# Side-chain recognition between a nanobody and a phosphopantetheinyl transferase domain

Target, a 4'-phosphopantetheinyl transferase domain-containing protein from Bacteroidota: MLIRKDYFDNGSLMGIWKMDESIDELLKLFPPSIRSEADNYINSIGSKRRVIEWLSTRIMLFELLGEIKIIQNHEDGKPYLADNSYHISISHTKDHAAILLNKVYPVGIDIEIKSDRVEKLAYKFISENEYIDPEKKILHQLLHWSAKECMFKLINAQGIDFKKHLFIHKFTPSQNGIITATEYRTKETRTYNLHYEIHPEYVLTWVVDTLKN

Starting nanobody: EVQLVESGGGLVQPGGSLRLSCAASGFTFDLDDIIGWVRRAPGKGEELVARILLIMDYTSYADSVKGRFTISADISKNTAYLQMNSLRVEDTAVYYCAKDSRSDFFSDDYFDYWGQGTLVTVSS

Structure prediction before any mutation:
């Protein structure tokens, strides 16, 4: 079910979908003109969770735009619209799907469940020079991951190392805010300002690449 | 038409080694992918023996194979591997390569693509 639809001043459109529906319920919501494509996908995939994600994402996209758009993937797996009418970014948890759209600017979005599993991975993506608040350690590590996922979705380069190439500038987590981060993988060495929100069940980060950072 | 093709199975004596390969066909591995090796022994259920999150080169193992098995991947060759050392009779199983097109890094894995399996037999 669509639980959030926000339009931002920079022309971005965000949707958040709570994935509580069965496959049968989602099929009833699916646009009739492309229902055969949904049936073909379901028959090709053995994962019930993957089917729910695939259907929910396409239904949400239709509800956001009021028209049918076809999602395709580049060779690196990044989604795009077949007609190139919007820049798109997509992210899921087991319970939520997120879409960010912008007609003009590339976008990135990441949604992550709150989990202490991030602590075991943190040494792989957080450098010694990146600040982690010891009183909010798990949450702060998760925001580092989520911000770096957003940057990864924007950066069109191979061989990105989250620890070496992506640097999160010092911040202290609050309910929402801005994360400033710099990539060192491309010759431009771009700095991004990412938005974040902390929700009861998840954290959300997103970025619009206006080329003005 | 995503297809995973396993190879490298066969007959080996206890204490021996095998290296399984899993080649992707009709697609390339994404850095966000999770690759797993799942085995099924006769009369037993499925066991996830090893997994790797490609973007982080982050590996985890079942307790039954820790220290003996090593999962790895070469994204440039579109192939994942399972190095199996110090093999035991209990490791006899059909080994399946599986892929999760990761949508949530910190949840349980949901493998959406599977290979047909390769048989590993450990006996003298």
């Amino acid at each position: 079910m669509l639980i959030r639809k926000d339009y931002f001043d920079n022309g971005s459109l965000m949707g958040i979908w709570k994935m509580d529906e069965s496959i049968d319920e989602l099929l009833k919501l699916f646009p009739p003109s492309i229902r055969s494509e949904a049936d073909n996908y379901i028959n090709s995939i053995g994962s019930k969770r993957r089917v729910i994600e695939w259907l929910s994402t396409r239904i949400m996209l239709f509800e956001l735009l009021g028209e049918i758009k076809i999602i395709q993937n580049h060779e690196d797996g990044k989604p795009y619209l077949a007609d190139n009418s919007y820049h798109i970014s997509i992210s899921h948890t087991k319970d939520h799907a997120a879409i960010l759209l912008n007609k003009v600017y590339p976008v990135g979005i990441d949604i992550e469940i709150k989990s202490d599993r991030v602590e075991k991975l943190a040494y792989k993506f957080i450098s010694e020079n990146e600040y982690i608040d010891p009183e909010k350690k798990i949450l702060h590590q998760l925001l580092h991951w989520s911000a770096k996922e957003c940057m990864f979705k924007l950066i069109n380069a191979q061989g990105i190392d989250f620890k070496k190439h992506l640097f999160i500038h010092k911040f202290t987590p609050s309910q929402n805010g801005i994360i400033t981060a710099t990539e060192y993988r491309t010759k431009e060495t771009r700095t991004y300002n990412l938005h974040y929100e902390i929700h009861p069940e998840y954290v959300l980060t997103w970025v619009v690449d206006t080329l003005k950072n | 038409e995503v297809q995973l093709v396993e190879s490298g199975g066969g007959l080996v004596q206890p204490g021996g080694s095998l290296r399984l390969s899993c080649a992707a066909s009709g697609f390339t591995f994404d850095l966000d992918d999770i690759i797993g090796w799942v085995r099924r022994a006769p009369g037993k259920g499925e066991e996830l023996v090893a997994r790797i999150l490609l973007i982080m080169d982050y590996t985890s193992y079942a307790d039954s194979v820790k220290g003996r098995f090593t999962i790895s991947a070469d994204i440039s060759k579109n192939t994942a591997y399972l190095q199996m050392n110090s093999l035991r009779v209990e490791d006899t199983a059909v080994y399946y390569c599986a892929k999760d097109s990761r949508s949530d890094f910190f949840s349980d894995d949901y493998f959406d693509y599977w290979g047909q399996g390769t048989l590993v037999t450990v006996s003298s």

The site comprised a hydrophobic, largely helical patch of the target (Val118, Leu121, Leu142, Trp145, Phe152, Phe162), together with basic residues (Arg49, Arg50, Arg117, Lys124) and acidic ones (Asp110, Glu112, Glu149). The binder met it mainly through its CDR2 and CDR3 loops. Numbering is sequential along each chain and follows no antibody scheme.

All structures and binding outcomes described here were computed, not measured. Each mutant was made from the best design up to that point, called the reference, and compared with it.

## 1. Tyrosine 113 to serine

Given the mutation of tyrosine 113 to serine in CDR3, the mutant was expected to fall short of the reference in binding. The ring had rested against target Ile45, and with serine the binder could not be placed reliably. A small polar group probably made a poor substitute beside this hydrophobic residue.

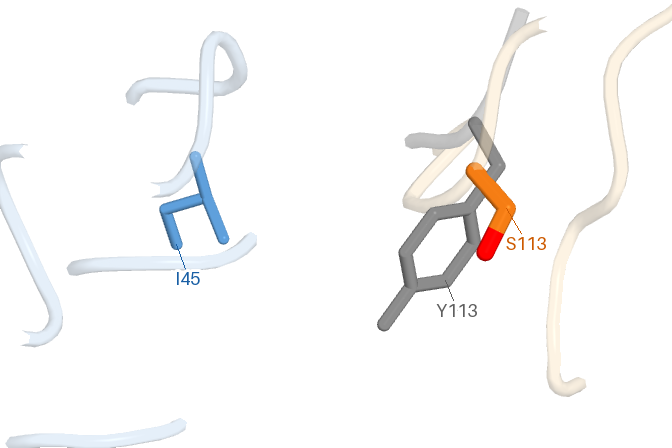
Tyrosine 113 (gray) to serine (orange), with target Ile45 (blue). In every panel, a dashed line is a polar contact in that particular model; a bond that most other predictions lack is treated as absent in the text.

## 2. Aspartate 57 to tyrosine

For aspartate 57 to tyrosine in CDR2, the prediction was this: far weaker binding. The aspartate's backbone had hydrogen-bonded to target Lys124, and the mutant gave no dependable bound structure. Since tyrosine offers the same backbone groups, that contact alone did not explain the loss.

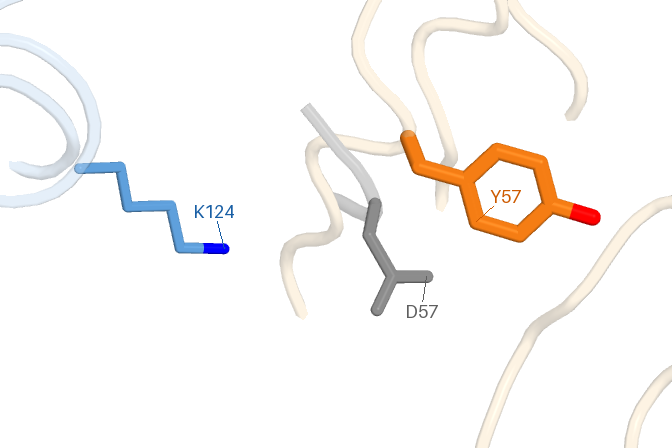
Aspartate 57 to tyrosine, with target Lys124.

## 3. Methionine 56 to valine

With methionine 56 changed to valine in CDR2, the binder was predicted to bind more readily. Valine kept methionine's contacts with target Leu121, Lys124, Trp145 and Phe162, though not the backbone hydrogen bond to Lys124. Binder Leu53 reached target Trp145, while binder Tyr113 left target Ile45. A compact, less flexible hydrophobe may have fitted the patch better. This mutant became the reference.

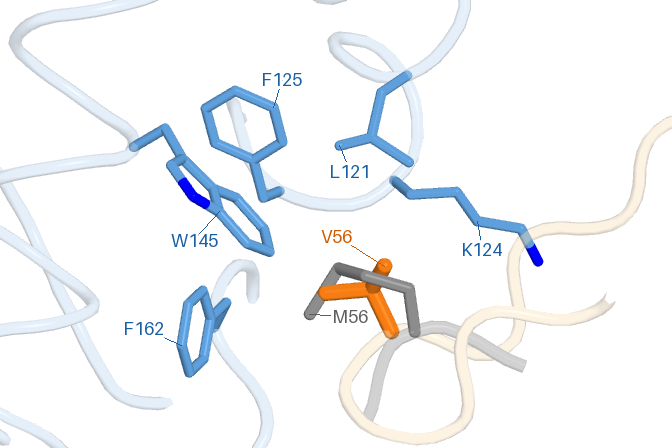
Methionine 56 to valine, with target Leu121, Lys124, Trp145 and Phe162.

## 4. Serine 107 to aspartate

Consider serine 107 to aspartate in CDR3. It left predicted binding about the same. Aspartate retained serine's contact with target Lys94 and hydrogen-bonded to that residue's backbone. It also touched target Ile113, paired with target Arg49 and bonded through its own backbone to target Arg117. Binder Asp104, however, lost its bond to the Lys94 backbone, perhaps offsetting these gains. Serine was kept.

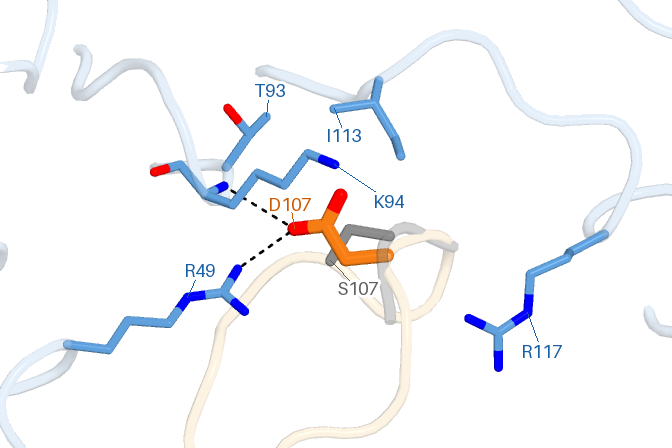
Serine 107 to aspartate, with target Arg49, Lys94, Ile113 and Arg117.

## 5. Phenylalanine 106 to tyrosine

Given phenylalanine 106 to tyrosine in CDR3, the mutant was expected to bind less well than the reference. Phenylalanine had nestled among target Glu112, Arg117, Val118, Leu121, Leu142 and Trp145, its backbone bonded to target Ser115. Tyrosine touched only Arg117, suggesting that this largely nonpolar pocket could not accommodate the added hydroxyl.

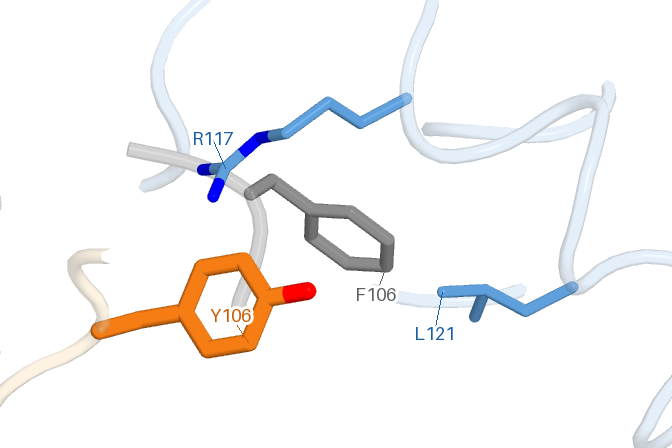
Phenylalanine 106 to tyrosine, with target Arg117 and Leu121 and the earlier binder superimposed on the mutant's pose.

## 6. Isoleucine 55 to arginine

For isoleucine 55 to arginine in CDR2, the computed result was this: better binding. Arginine preserved isoleucine's contacts with target Phe152 and Phe162, reached target Trp145 and formed a salt bridge with target Glu149. Its hydrocarbon stem and charged tip apparently suited an aromatic surface adjoining an acid. Elsewhere, binder Phe105 replaced binder Leu53 against Trp145, and binder Phe106 lost touch with target Leu121. The mutation was carried forward.

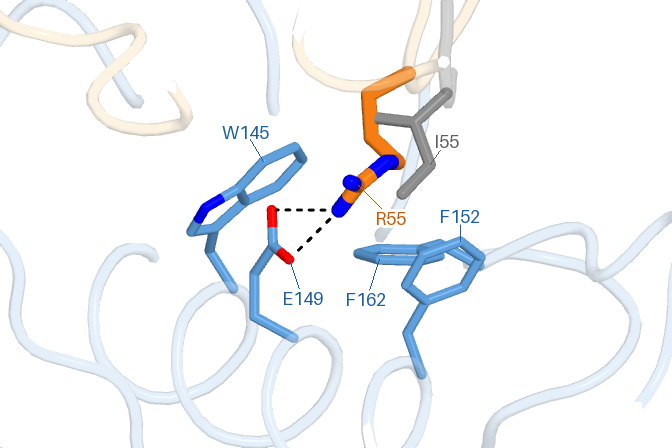
Isoleucine 55 to arginine, with target Trp145, Glu149, Phe152 and Phe162.

## 7. Serine 101 to tryptophan

With serine 101 changed to tryptophan in CDR3, the modelled binder engaged the target more readily. Both residues lay against target Arg50, but now binder Asp100 formed a salt bridge with that arginine, binder Arg102 paired with target Asp110, and binder Val56 touched target Leu121. Like-charge encounters disappeared between binder Arg102 and target Arg49, and between binder Asp104 and target Glu112, although Asp104 also left target Thr93. The larger side chain may have settled the loop into a better match of charges. This mutant became the reference.

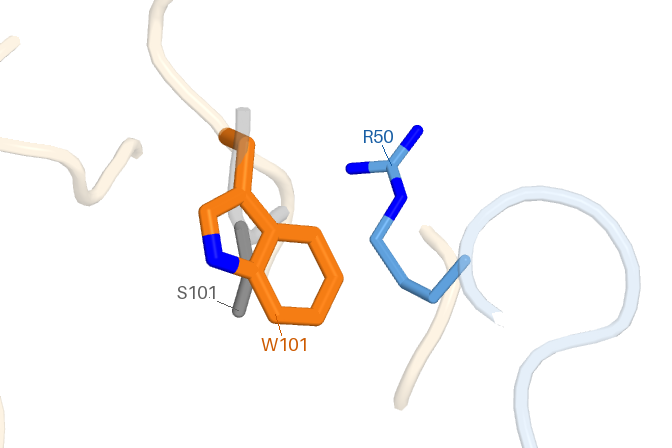
Serine 101 to tryptophan, with target Arg50.

## 8. Phenylalanine 106 to isoleucine

Next came phenylalanine 106 to isoleucine. It severely impaired predicted binding. Of the ring's pocket contacts, isoleucine retained only target Val118, although the backbone bond to target Ser115 survived. Binder Arg102 also lost its salt bridges to target Asp110 and Glu112. Hydrophobicity alone seemed insufficient without the reach of a flat ring.

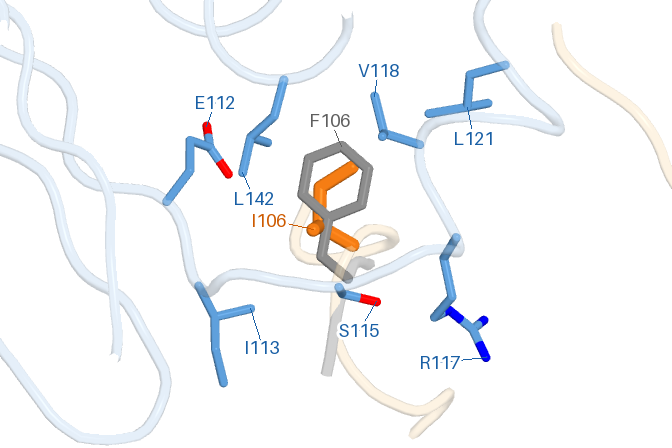
Phenylalanine 106 to isoleucine, with target Ser115, Val118, Leu121 and Leu142.

## 9. Tryptophan 101 to glutamine

Given tryptophan 101 to glutamine, the mutant was expected roughly to equal the reference in binding. Glutamine lay against target Arg50, as tryptophan had, and added a hydrogen bond to it. The advantage over serine therefore probably owed more to size than to aromaticity. Tryptophan was retained.

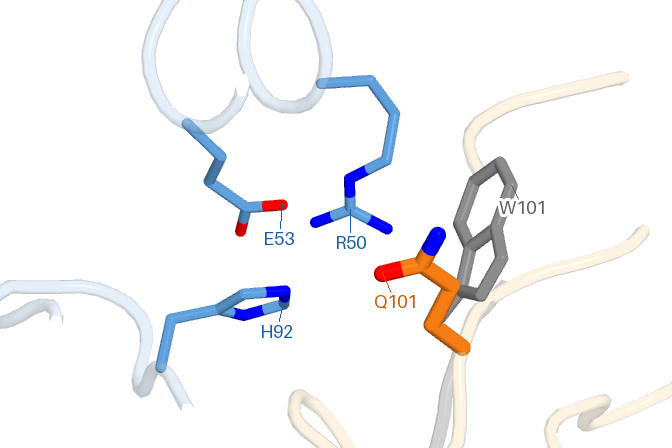
Tryptophan 101 to glutamine, with target Arg50, Glu53 and His92.

## 10. Tyrosine 58 to leucine

For tyrosine 58 to leucine in CDR2, the prediction was this: much poorer binding. Tyrosine had spanned target Lys120, Leu121, Tyr123 and Lys124, whereas leucine met Lys124 and Trp145. The binder shifted, and although its Thr59 gained hydrogen bonds to target Lys124, its Leu31 left target Phe152 and its Arg55 left target Trp145. The broad ring had probably helped hold the loop in register.

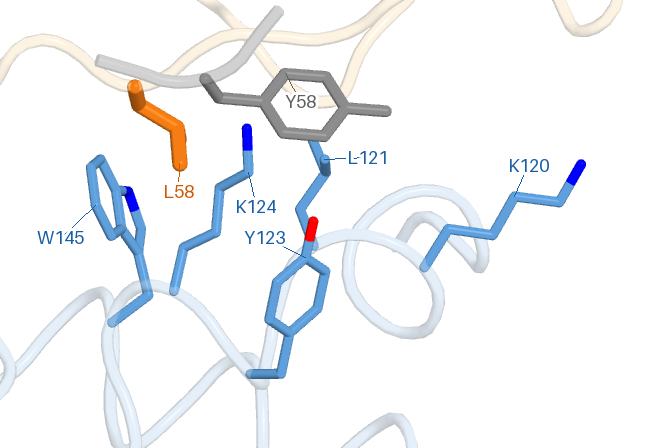
Tyrosine 58 to leucine, with target Lys120, Leu121, Tyr123, Lys124 and Trp145.

## 11. Phenylalanine 106 to tyrosine

With phenylalanine 106 changed to tyrosine, now alongside Arg55 and Trp101, the binder was predicted to bind far less readily. Phenylalanine had occupied the pocket around target Val118, Leu142 and Trp145, but the mutant's placement was uncertain. The intervening mutations had apparently made the hydroxyl no easier to accommodate.

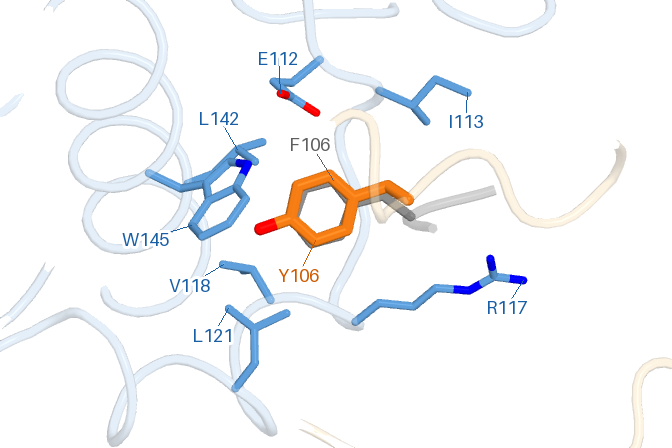
Phenylalanine 106 to tyrosine, with target Val118, Leu121, Leu142 and Trp145.

## 12. Valine 56 to tyrosine

Consider valine 56 to tyrosine. It greatly weakened computed binding. Tyrosine kept valine's contacts with target Trp145 and Phe162 but exchanged Leu121 and Lys124 for Phe152 and a hydrogen bond to Glu149. The binder moved, separating its Leu31 from target Phe152 and its Arg55 from target Trp145. As with methionine, the comparison suggested a position suited to a small hydrophobe.

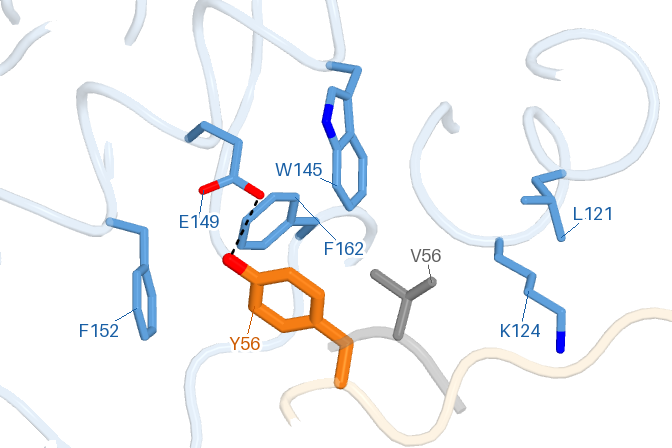
Valine 56 to tyrosine, with target Leu121, Trp145, Glu149, Phe152 and Phe162.

## 13. Aspartate 112 to histidine

Given aspartate 112 to histidine in CDR3, the mutant was expected to fall far short of the reference in binding. Aspartate had hydrogen-bonded to target Ser47 and formed a salt bridge with target Arg50. Histidine merely touched Ser47, and binder Asp100 also lost its bridge to Arg50. The carboxylate appeared to organize this charged part of the interface.

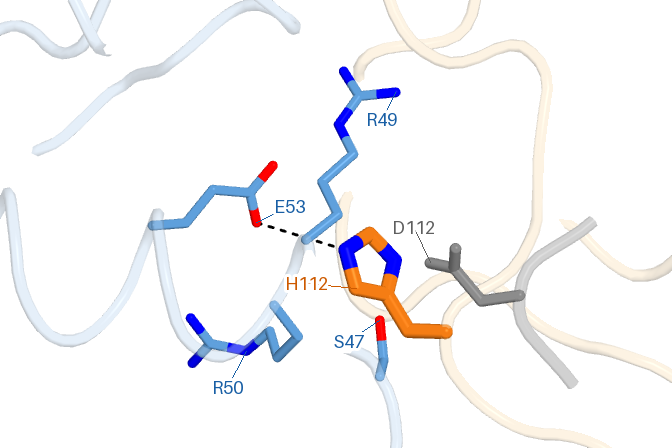
Aspartate 112 to histidine, with target Ser47, Arg49, Arg50 and Glu53.

## 14. Phenylalanine 106 to glutamate

For phenylalanine 106 to glutamate, the modelled outcome was this: far worse binding. Glutamate abandoned the ring's pocket for target Lys94 and Ile113, its backbone bonding to target Arg117. The binder shifted, bringing its Asp32 near the like-charged target Glu149 and breaking salt bridges made by its Asp100 and Arg102. Burying a carboxylate in the pocket was presumably too costly.

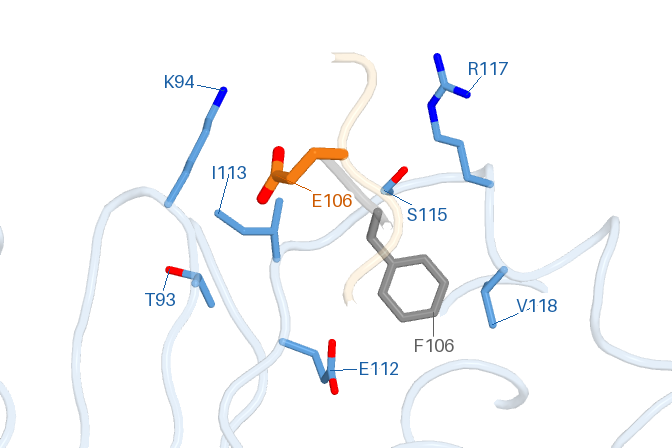
Phenylalanine 106 to glutamate, with target Lys94, Glu112, Ile113, Arg117 and Val118.

## 15. Tyrosine 58 to arginine

With tyrosine 58 changed to arginine, the binder was predicted to bind much less readily. No trustworthy bound arrangement emerged. Because the ring had lain against target Lys120 and Lys124 as well as Leu121 and Tyr123, charge repulsion may have compounded the loss of aromatic surface.

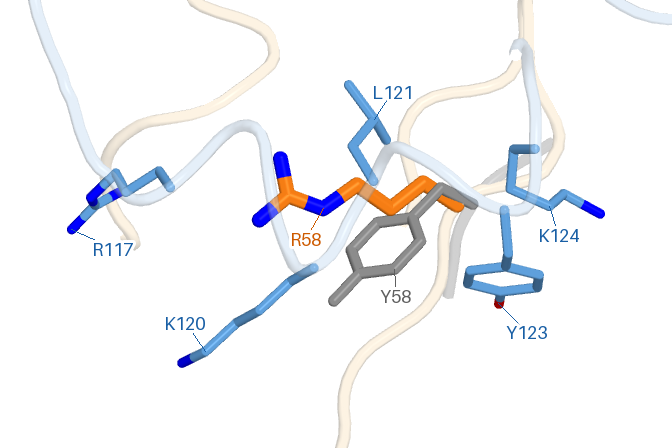
Tyrosine 58 to arginine, superimposed on the earlier design's pose, with target Arg117, Lys120, Tyr123 and Lys124.

## 16. Tyrosine 110 to arginine

Take tyrosine 110 to arginine in CDR3. It scarcely changed predicted binding. The ring's contact with target Arg49 gave way to a close approach of like charges, but binder Asp100 gained a salt bridge to Arg49, possibly in compensation. Tyrosine was kept.

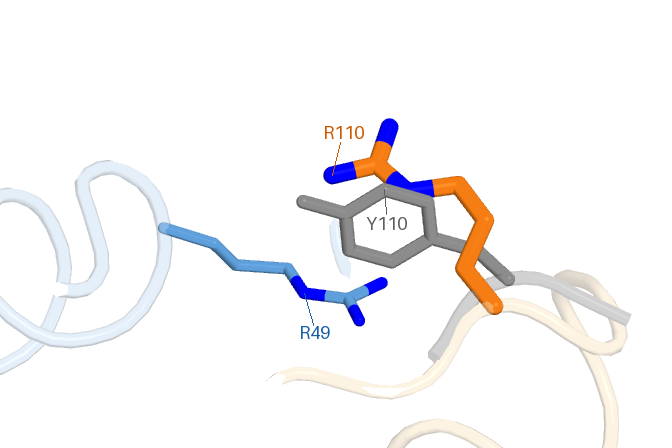
Tyrosine 110 to arginine, with target Arg49.

## The best design and the target's preferences

The best design combined methionine 56 to valine, isoleucine 55 to arginine and serine 101 to tryptophan. It was predicted to bind far better than the start, and its interface was modelled with confidence.

Final nanobody: EVQLVESGGGLVQPGGSLRLSCAASGFTFDLDDIIGWVRRAPGKGEELVARILLRVDYTSYADSVKGRFTISADISKNTAYLQMNSLRVEDTAVYYCAKDWRSDFFSDDYFDYWGQGTLVTVSS

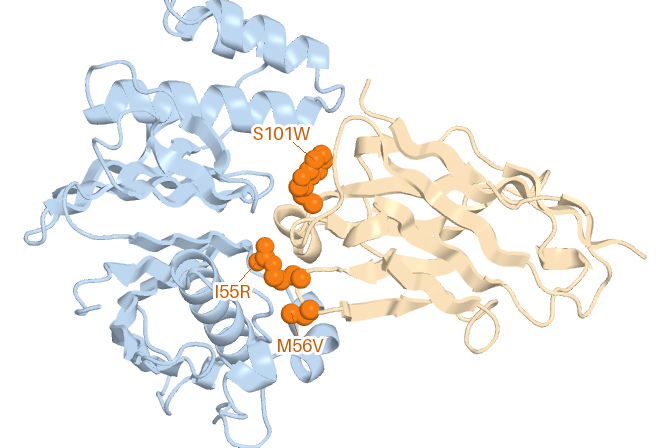
The final complex, with the target pale blue, the binder pale orange and the side chains that differ from the start as orange spheres.

The predictions favored two aromatic anchors on the binder: Phe106 in the pocket around target Val118, Leu142 and Trp145, and Tyr58 along target Lys120 to Lys124. They also favored a compact hydrophobe at binder position 56 and, at 55, an arginine able to cross the aromatic patch to target Glu149. Near target Arg50, they preferred aspartate at binder position 112 and a side chain larger than serine, tryptophan or glutamine, at 101. Binder Asp57 and Tyr113 were best retained, each on the evidence of one substitution, while positions 107 and 110 tolerated the charged residues tried.

The changes to avoid, by these predictions, were a hydroxyl, a negative charge or a branched aliphatic side chain at binder position 106, loss of the ring at 58, a bulky ring at 56 and loss of the acid at 112.